The binder, a nanobody, covered an arginine-rich patch on an ATP-binding protein from Streptosporangiales, formed by helices and adjoining loops that carry acidic and polar side chains. All structures and binding changes described here came from computation, not experiment.

Target, possibly one domain of the protein: MSRSESLAAFLRVQAWRRLDRVESNDDGRNARSALALLDTAAYAACLPDDDPLILMLDEAGCYGPLGCEEFDPGEAATRLIRRWEGGEPHELLLAIPSVIAASG

Starting nanobody: EVKLVESGGGLVQPGGSLRLSCAASGRNIKYYAMGWYRQTPGKQRDLVAGIDDFGSTEYGDSVKGRFTISRDNTKNTVYLQMNSLKPEDTAVYYCAASSLDGLDDRSINYWGQGTQVTVSS

Folding the sequences together gives this model.
Amino acid sequence: MSRSESLAAFLRVQAWRRLDRVESNDDGRNARSALALLDTAAYAACLPDDDPLILMLDEAGCYGPLGCEEFDPGEAATRLIRRWEGGEPHELLLAIPSVIAASG
Amino acid sequence: EVKLVESGGGLVQPGGSLRLSCAASGRNIKYYAMGWYRQTPGKQRDLVAGIDDFGSTEYGDSVKGRFTISRDNTKNTVYLQMNSLKPEDTAVYYCAASSLDGLDDRSINYWGQGTQVTVSS
Repeated sequence: MSRSESLAAFLRVQAWRRLDRVESNDDGRNARSALALLDTAAYAACLPDDDPLILMLDEAGCYGPLGCEEFDPGEAATRLIRRWEGGEPHELLLAIPSVIAASG
Repeated sequence: EVKLVESGGGLVQPGGSLRLSCAASGRNIKYYAMGWYRQTPGKQRDLVAGIDDFGSTEYGDSVKGRFTISRDNTKNTVYLQMNSLKPEDTAVYYCAASSLDGLDDRSINYWGQGTQVTVSS
């Protein structure tokens, strides 16, 4: 699995988590968040592994040691992703390093 | 949908302790970020403590080190352990639930009816 595919898979897991939370008293926000995360996953799946966004995420520590492709951004970034409700896909990806740096 | 009922409030002397409980019914609290707010007359509700579904906690500045939030998803209950109580902790305490992973005012879907805590000699 490539780094881009691993990122997309992670985002899909988070989208399914938001779909699990859908209820009538949420103003549609869980469904909207799930769609935004799926949109970001689709965007990420199209990126080559040498894309500047993928390289930026690697530098921020979102991928493991040399040769590891599994996306694992840590708790602070996972929380950002879980709370994402809309915006351009690249905006979410750009926000991840900032949240990691601020937590750390 | 979830219904929240607080208990454990009461009158306590300064320096004392209380443990608040928030019993949920309906959907399990594993689907929600949970929190405690408090309100004094004439003021807005302030976040006291929050706990997400990871178990990660946050606290208001005035209660850090004195209060501890915890959740027990198997009992569908959230707790607030309140130690070293001060007169300024006197307030109505509300349990809150958010299916949106946030505990800001915009994110809270459900509120309990509140329990009074009074810290006085």

Numbering is sequential along each chain and follows no antibody scheme. Each candidate was compared with the parent sequence, meaning the best design up to that point.

## Candidate 1: N109H

The N109H variant, modelled with the target, was seemingly a weaker binder. N109 in CDR3 had made backbone-mediated hydrogen bonds with target N25. Histidine may have fitted that loop poorly, but there was no reliable structure to check.

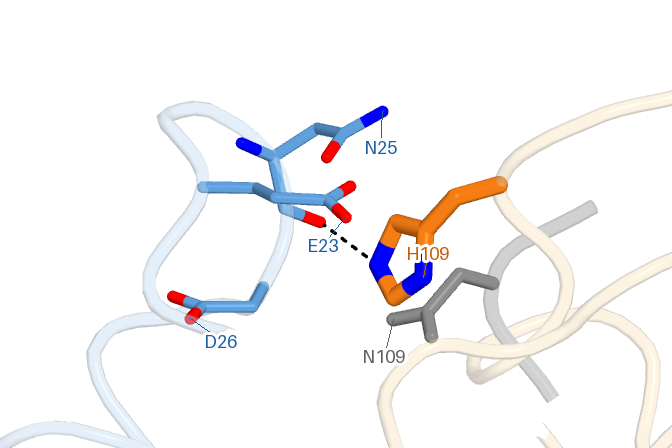
N109H beside target E23, N25 and D26, with the old side chain gray, the new one orange and target residues blue. Only one of the repeated predictions is pictured each time, with dashes for its possible hydrogen bonds; the text counts only contacts that most of the models share.

## Candidate 2: Y31A/D101N

The Y31A/D101N complex was predicted to hold less tightly than that of the parent sequence. In CDR1, the Y31 backbone had hydrogen-bonded to target R21, while D101 in CDR3 formed salt bridges with R17 and R21. Losing that charge was a plausible cause, though the variant could not be placed confidently and neither substitution was isolated here.

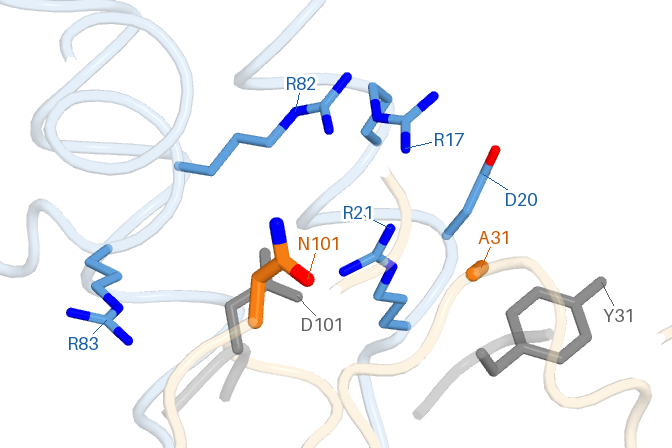
Y31A/D101N with target R17, D20, R21, R82 and R83.

## Candidate 3: N109T

In terms of predicted binding, N109T was a step backward. Like histidine, threonine gave no dependable binding geometry, suggesting that asparagine's shape suited the approach to target N25.

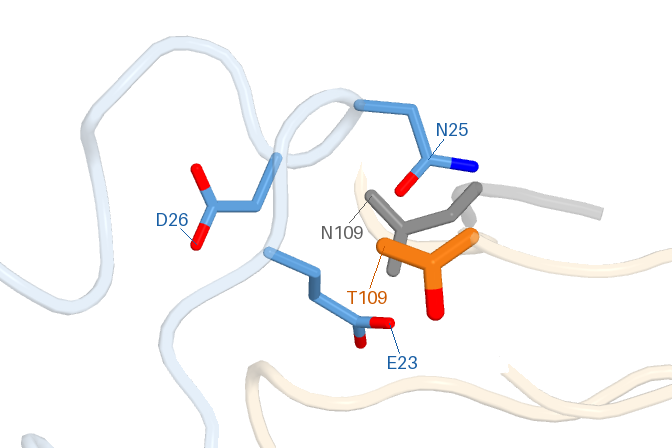
N109T near target E23, N25 and D26.

## Candidate 4: R27W

Modelled in complex, R27W appeared to be a far weaker binder. R27 in CDR1 had paired with target E23 and hydrogen-bonded to the backbone of D20 and R21. The variant's placement was uncertain, but a bulky neutral ring could not have kept the salt bridge.

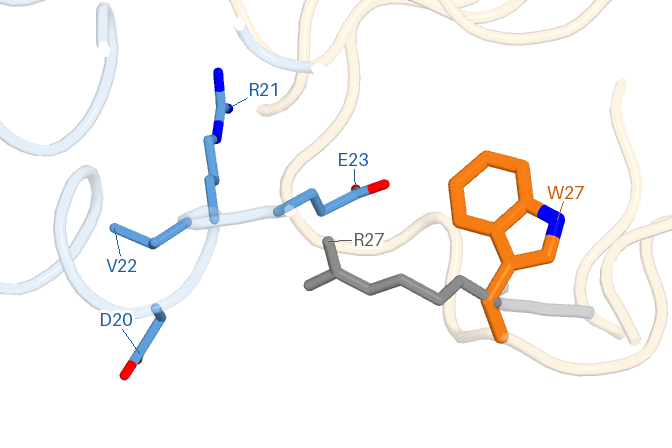
R27W alongside target D20, R21, V22 and E23.

## Candidate 5: Y31R

Y31R was expected to bind less tightly than the parent sequence. Y31 had bonded to target R21 through its backbone, and no trustworthy structure showed what changed. Repulsion from R21 was one possibility.

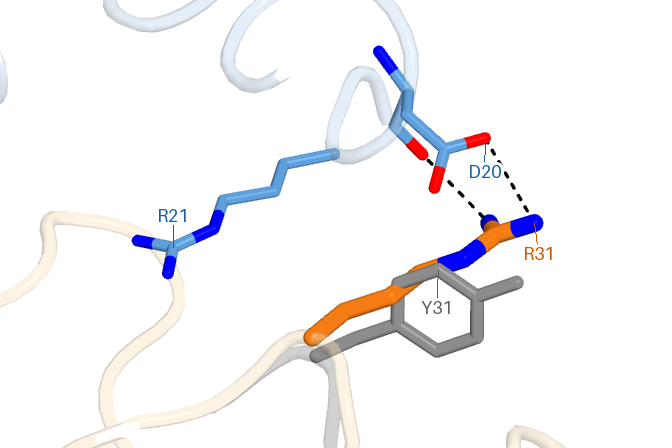
Y31R with target D20 and R21.

## Candidate 6: F54M/S56W

For computed binding, F54M/S56W was an improvement, and this CDR2 pair was carried forward. F54 had rested against target E75, T78 and R82, whereas methionine kept only R82. At binder position 56, serine's hydrogen bond to target R79 gave way to a tryptophan lying against E75 and R79 and hydrogen-bonding to E75.

Binder D52 also switched its salt bridge from target R79 to R82, and binder E58 picked up R79. A broad aromatic face suits arginine, but neither substitution could be credited alone.

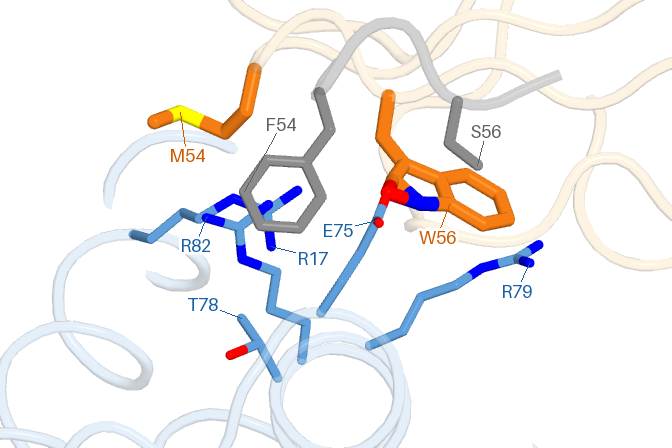
F54M/S56W among target R17, E75, T78, R79 and R82.

## Candidate 7: D101K

The modelled D101K variant looked much weaker than the parent sequence. D101 had formed salt bridges with target R17 and R21 and nestled against R82 and R83. No convincing complex emerged, probably because lysine put positive charge into an arginine cluster.

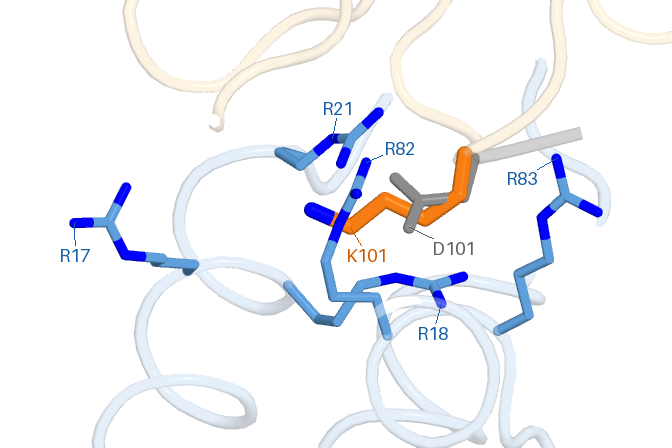
D101K amid target R17, R18, R21, R82 and R83.

## Candidate 8: W56S/L100R

The W56S/L100R complex was predicted to be looser. Serine hardly reached target R79 and lost tryptophan's contacts with E75. In CDR3, L100 had leaned on target R29; arginine added a salt bridge to target D27 but brought like charge close to R29. Either substitution could have been responsible.

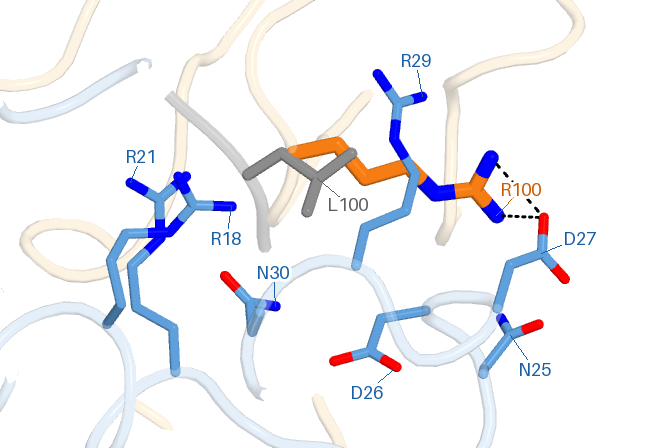
L100R with nearby target residues including D26, D27 and R29.

## Candidate 9: W56R/S107Q

In predicted affinity, W56R/S107Q lost ground. R56 still lay against target R79, now charge against like charge, and the E75 contacts disappeared. Position 107 in CDR3 only grazed target R29 before and after, making W56R the likelier, though unproven, cause.

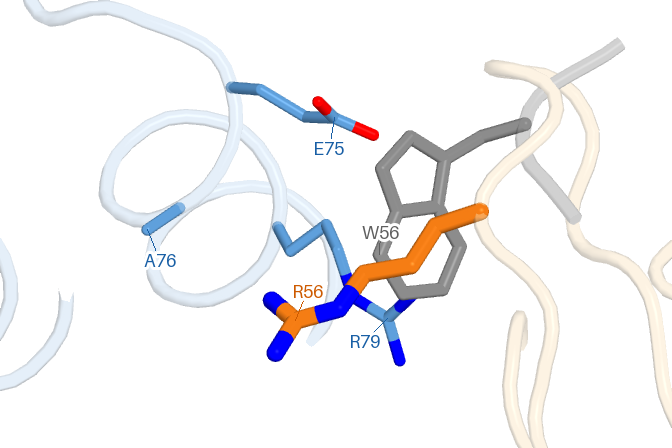
W56R beside target E75, A76 and R79.

## Candidate 10: S99G

S99G, modelled against the target, seemed a poorer binder. S99 in CDR3 had hydrogen-bonded to target E23 through its side chain, and to R21 and N30 through its backbone. Glycine removed the hydroxyl and may have loosened the loop, although its structure was too uncertain to tell.

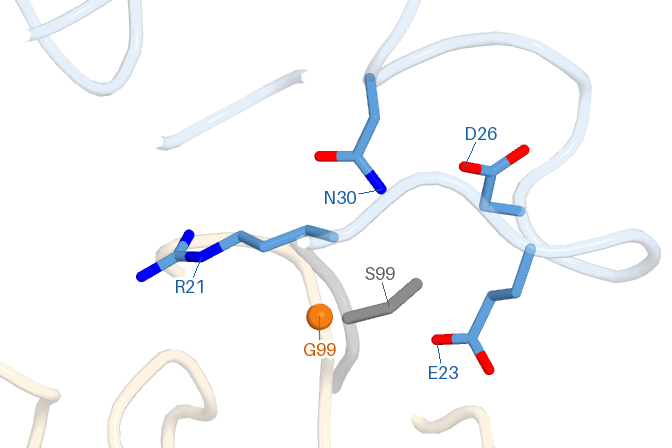
S99G near target R21, E23, D26 and N30.

## Candidate 11: S99N

S99N was computed to bind more tightly and joined the parent sequence. Asparagine preserved serine's hydrogen bonds and added one to target N25. The amide's longer reach apparently outweighed the loss of two contacts elsewhere, from binder E58 to target R79 and from binder R106 to target R29.

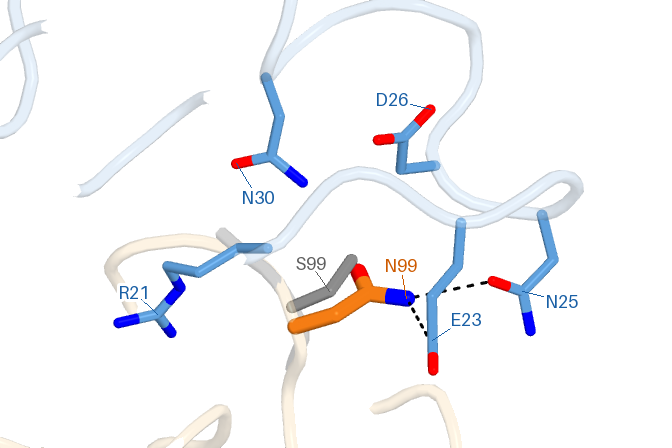
S99N with target R21, E23, N25, D26 and N30.

## Candidate 12: G102K

In terms of modelled binding, G102K was a gain and was kept. G102 in CDR3 had only brushed target R83. Lysine lay along R83 and E85, hydrogen-bonded to the R83 backbone and formed a salt bridge with E85. These contacts presumably offset its proximity to target R29 and the loss of binder D101's salt bridge to R21.

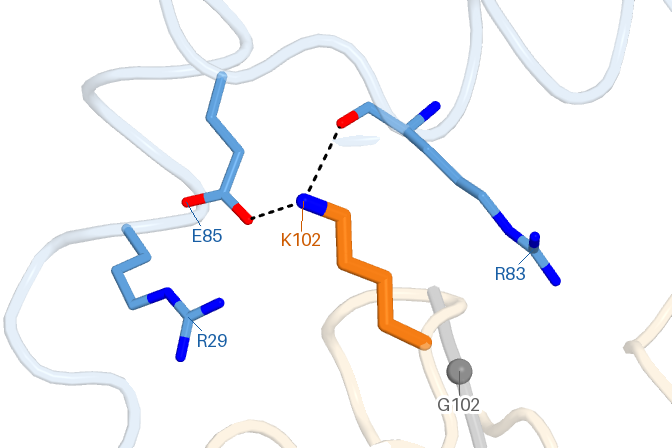
G102K among target R29, R83 and E85.

## Candidate 13: K102D

Modelled with the target, K102D came out as a weaker binder. Aspartate paired with target R29 but gave up lysine's contacts with R83 and E85, suggesting that those were worth more.

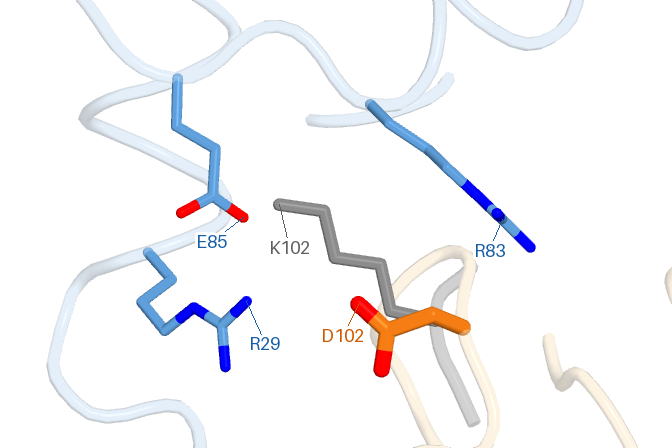
K102D near target R29, R83 and E85.

## Candidate 14: R106E

The R106E complex was predicted to hold about as tightly as that of the parent sequence, which was retained. Both residues at this CDR3 position bonded to target R29 through the backbone, which probably explains why reversing the charge mattered little.

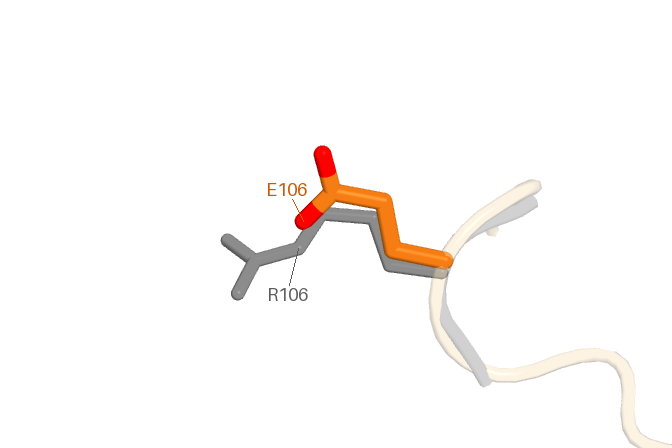
R106E, with no target residue close enough to draw.

## Candidate 15: R27K/N99S

For expected binding, R27K/N99S was neither a gain nor a loss, and it was not adopted. Lysine lost arginine's bonds to target D20 and E23, and serine lost asparagine's to E23 and N25. New hydrogen bonds from binder S99 to target R21 and binder N109 to target N25 may have compensated, but the contacts did not clearly explain the tie.

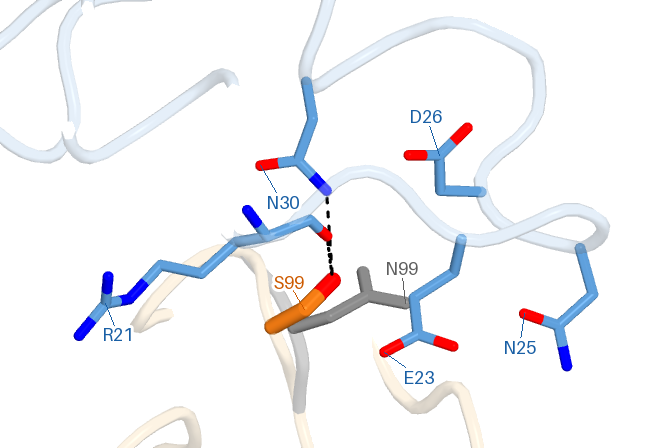
N99S beside target R21, E23, N25, D26 and N30.

## Candidate 16: D101N

The D101N variant appeared to bind more weakly when modelled. Asparagine kept the backbone hydrogen bond to target R83 but lost the salt bridges, by now with R17 and R18. Since the two side chains are similar in size, charge was probably what counted.

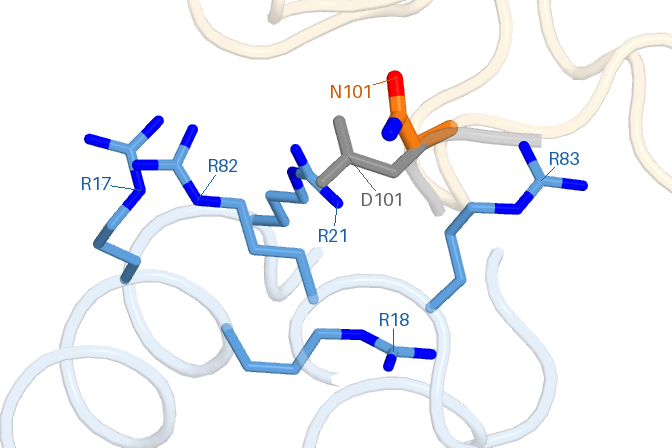
D101N amid target R17, R18, R21, R82 and R83.

## Candidate 17: Y110L

The Y110L complex was computed to be less tight. Y110 in CDR3 had rested on target E23 and hydrogen-bonded to E23 and N25. Leucine, shorter and lacking a hydroxyl, made only a glancing contact with N25.

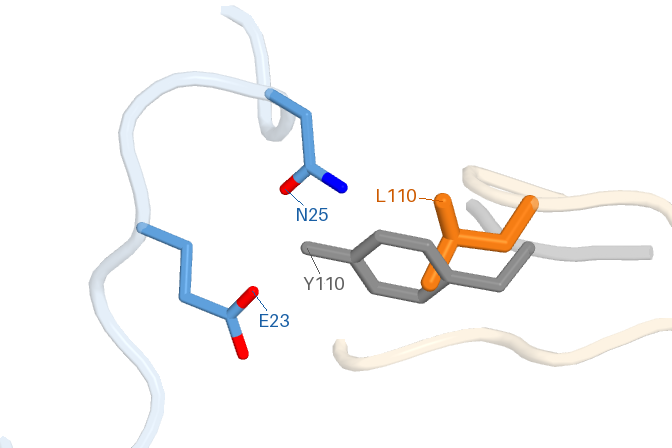
Y110L with target E23 and N25.

## Candidate 18: K30Y

In predicted binding, K30Y was roughly level with the parent sequence, which stayed unchanged. K30 in CDR1 had made a backbone hydrogen bond to target R21. Tyrosine scarcely met R21, but binder Y31 settled against it, perhaps making up the difference.

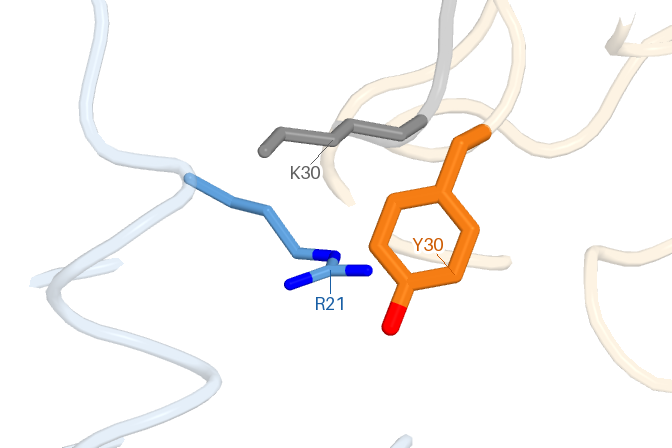
K30Y next to target R21.

## The resulting design

The best design overall was candidate 12, carrying F54M/S56W/S99N/G102K. It was predicted to bind far better than the starting nanobody, with moderate confidence in the modelled interface.

Final sequence: EVKLVESGGGLVQPGGSLRLSCAASGRNIKYYAMGWYRQTPGKQRDLVAGIDDMGWTEYGDSVKGRFTISRDNTKNTVYLQMNSLKPEDTAVYYCAASNLDKLDDRSINYWGQGTQVTVSS

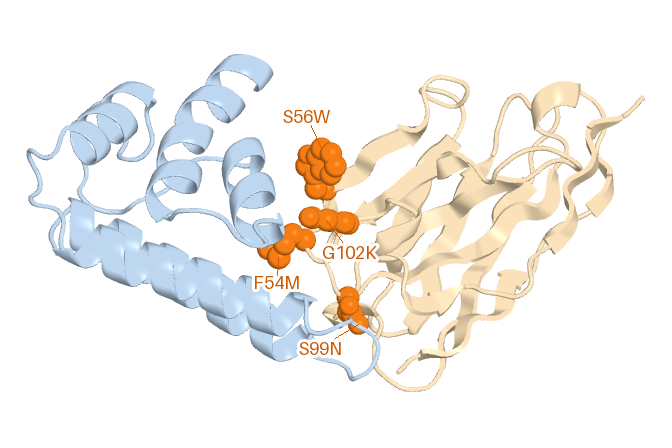
The final complex, with the target pale blue, the binder pale orange and side chains that differ from the start as orange spheres.

The predictions favored matching charge locally across this arginine-rich surface. The binder needed an acid at 101 facing target R17 and its neighbours, while D53, never varied, paired with R17, R21 and R82. Next door at 102, lysine reaching target E85 did better than glycine or aspartate. In CDR2, the preferred pair was M54 and W56, lying against target R82 and R79.

Around target E23 and N25, the predictions favored hydrogen-bonding side chains: binder R27, N99 and Y110, although K27 with S99 did about as well. Positions 30 and 106, which bonded through their backbones, tolerated the substitutions tried. The things to avoid were a neutral or positive residue at 101, tryptophan at 27, arginine at 31, glycine at 99, histidine or threonine at 109, leucine at 110 and, probably, giving up the tryptophan at 56.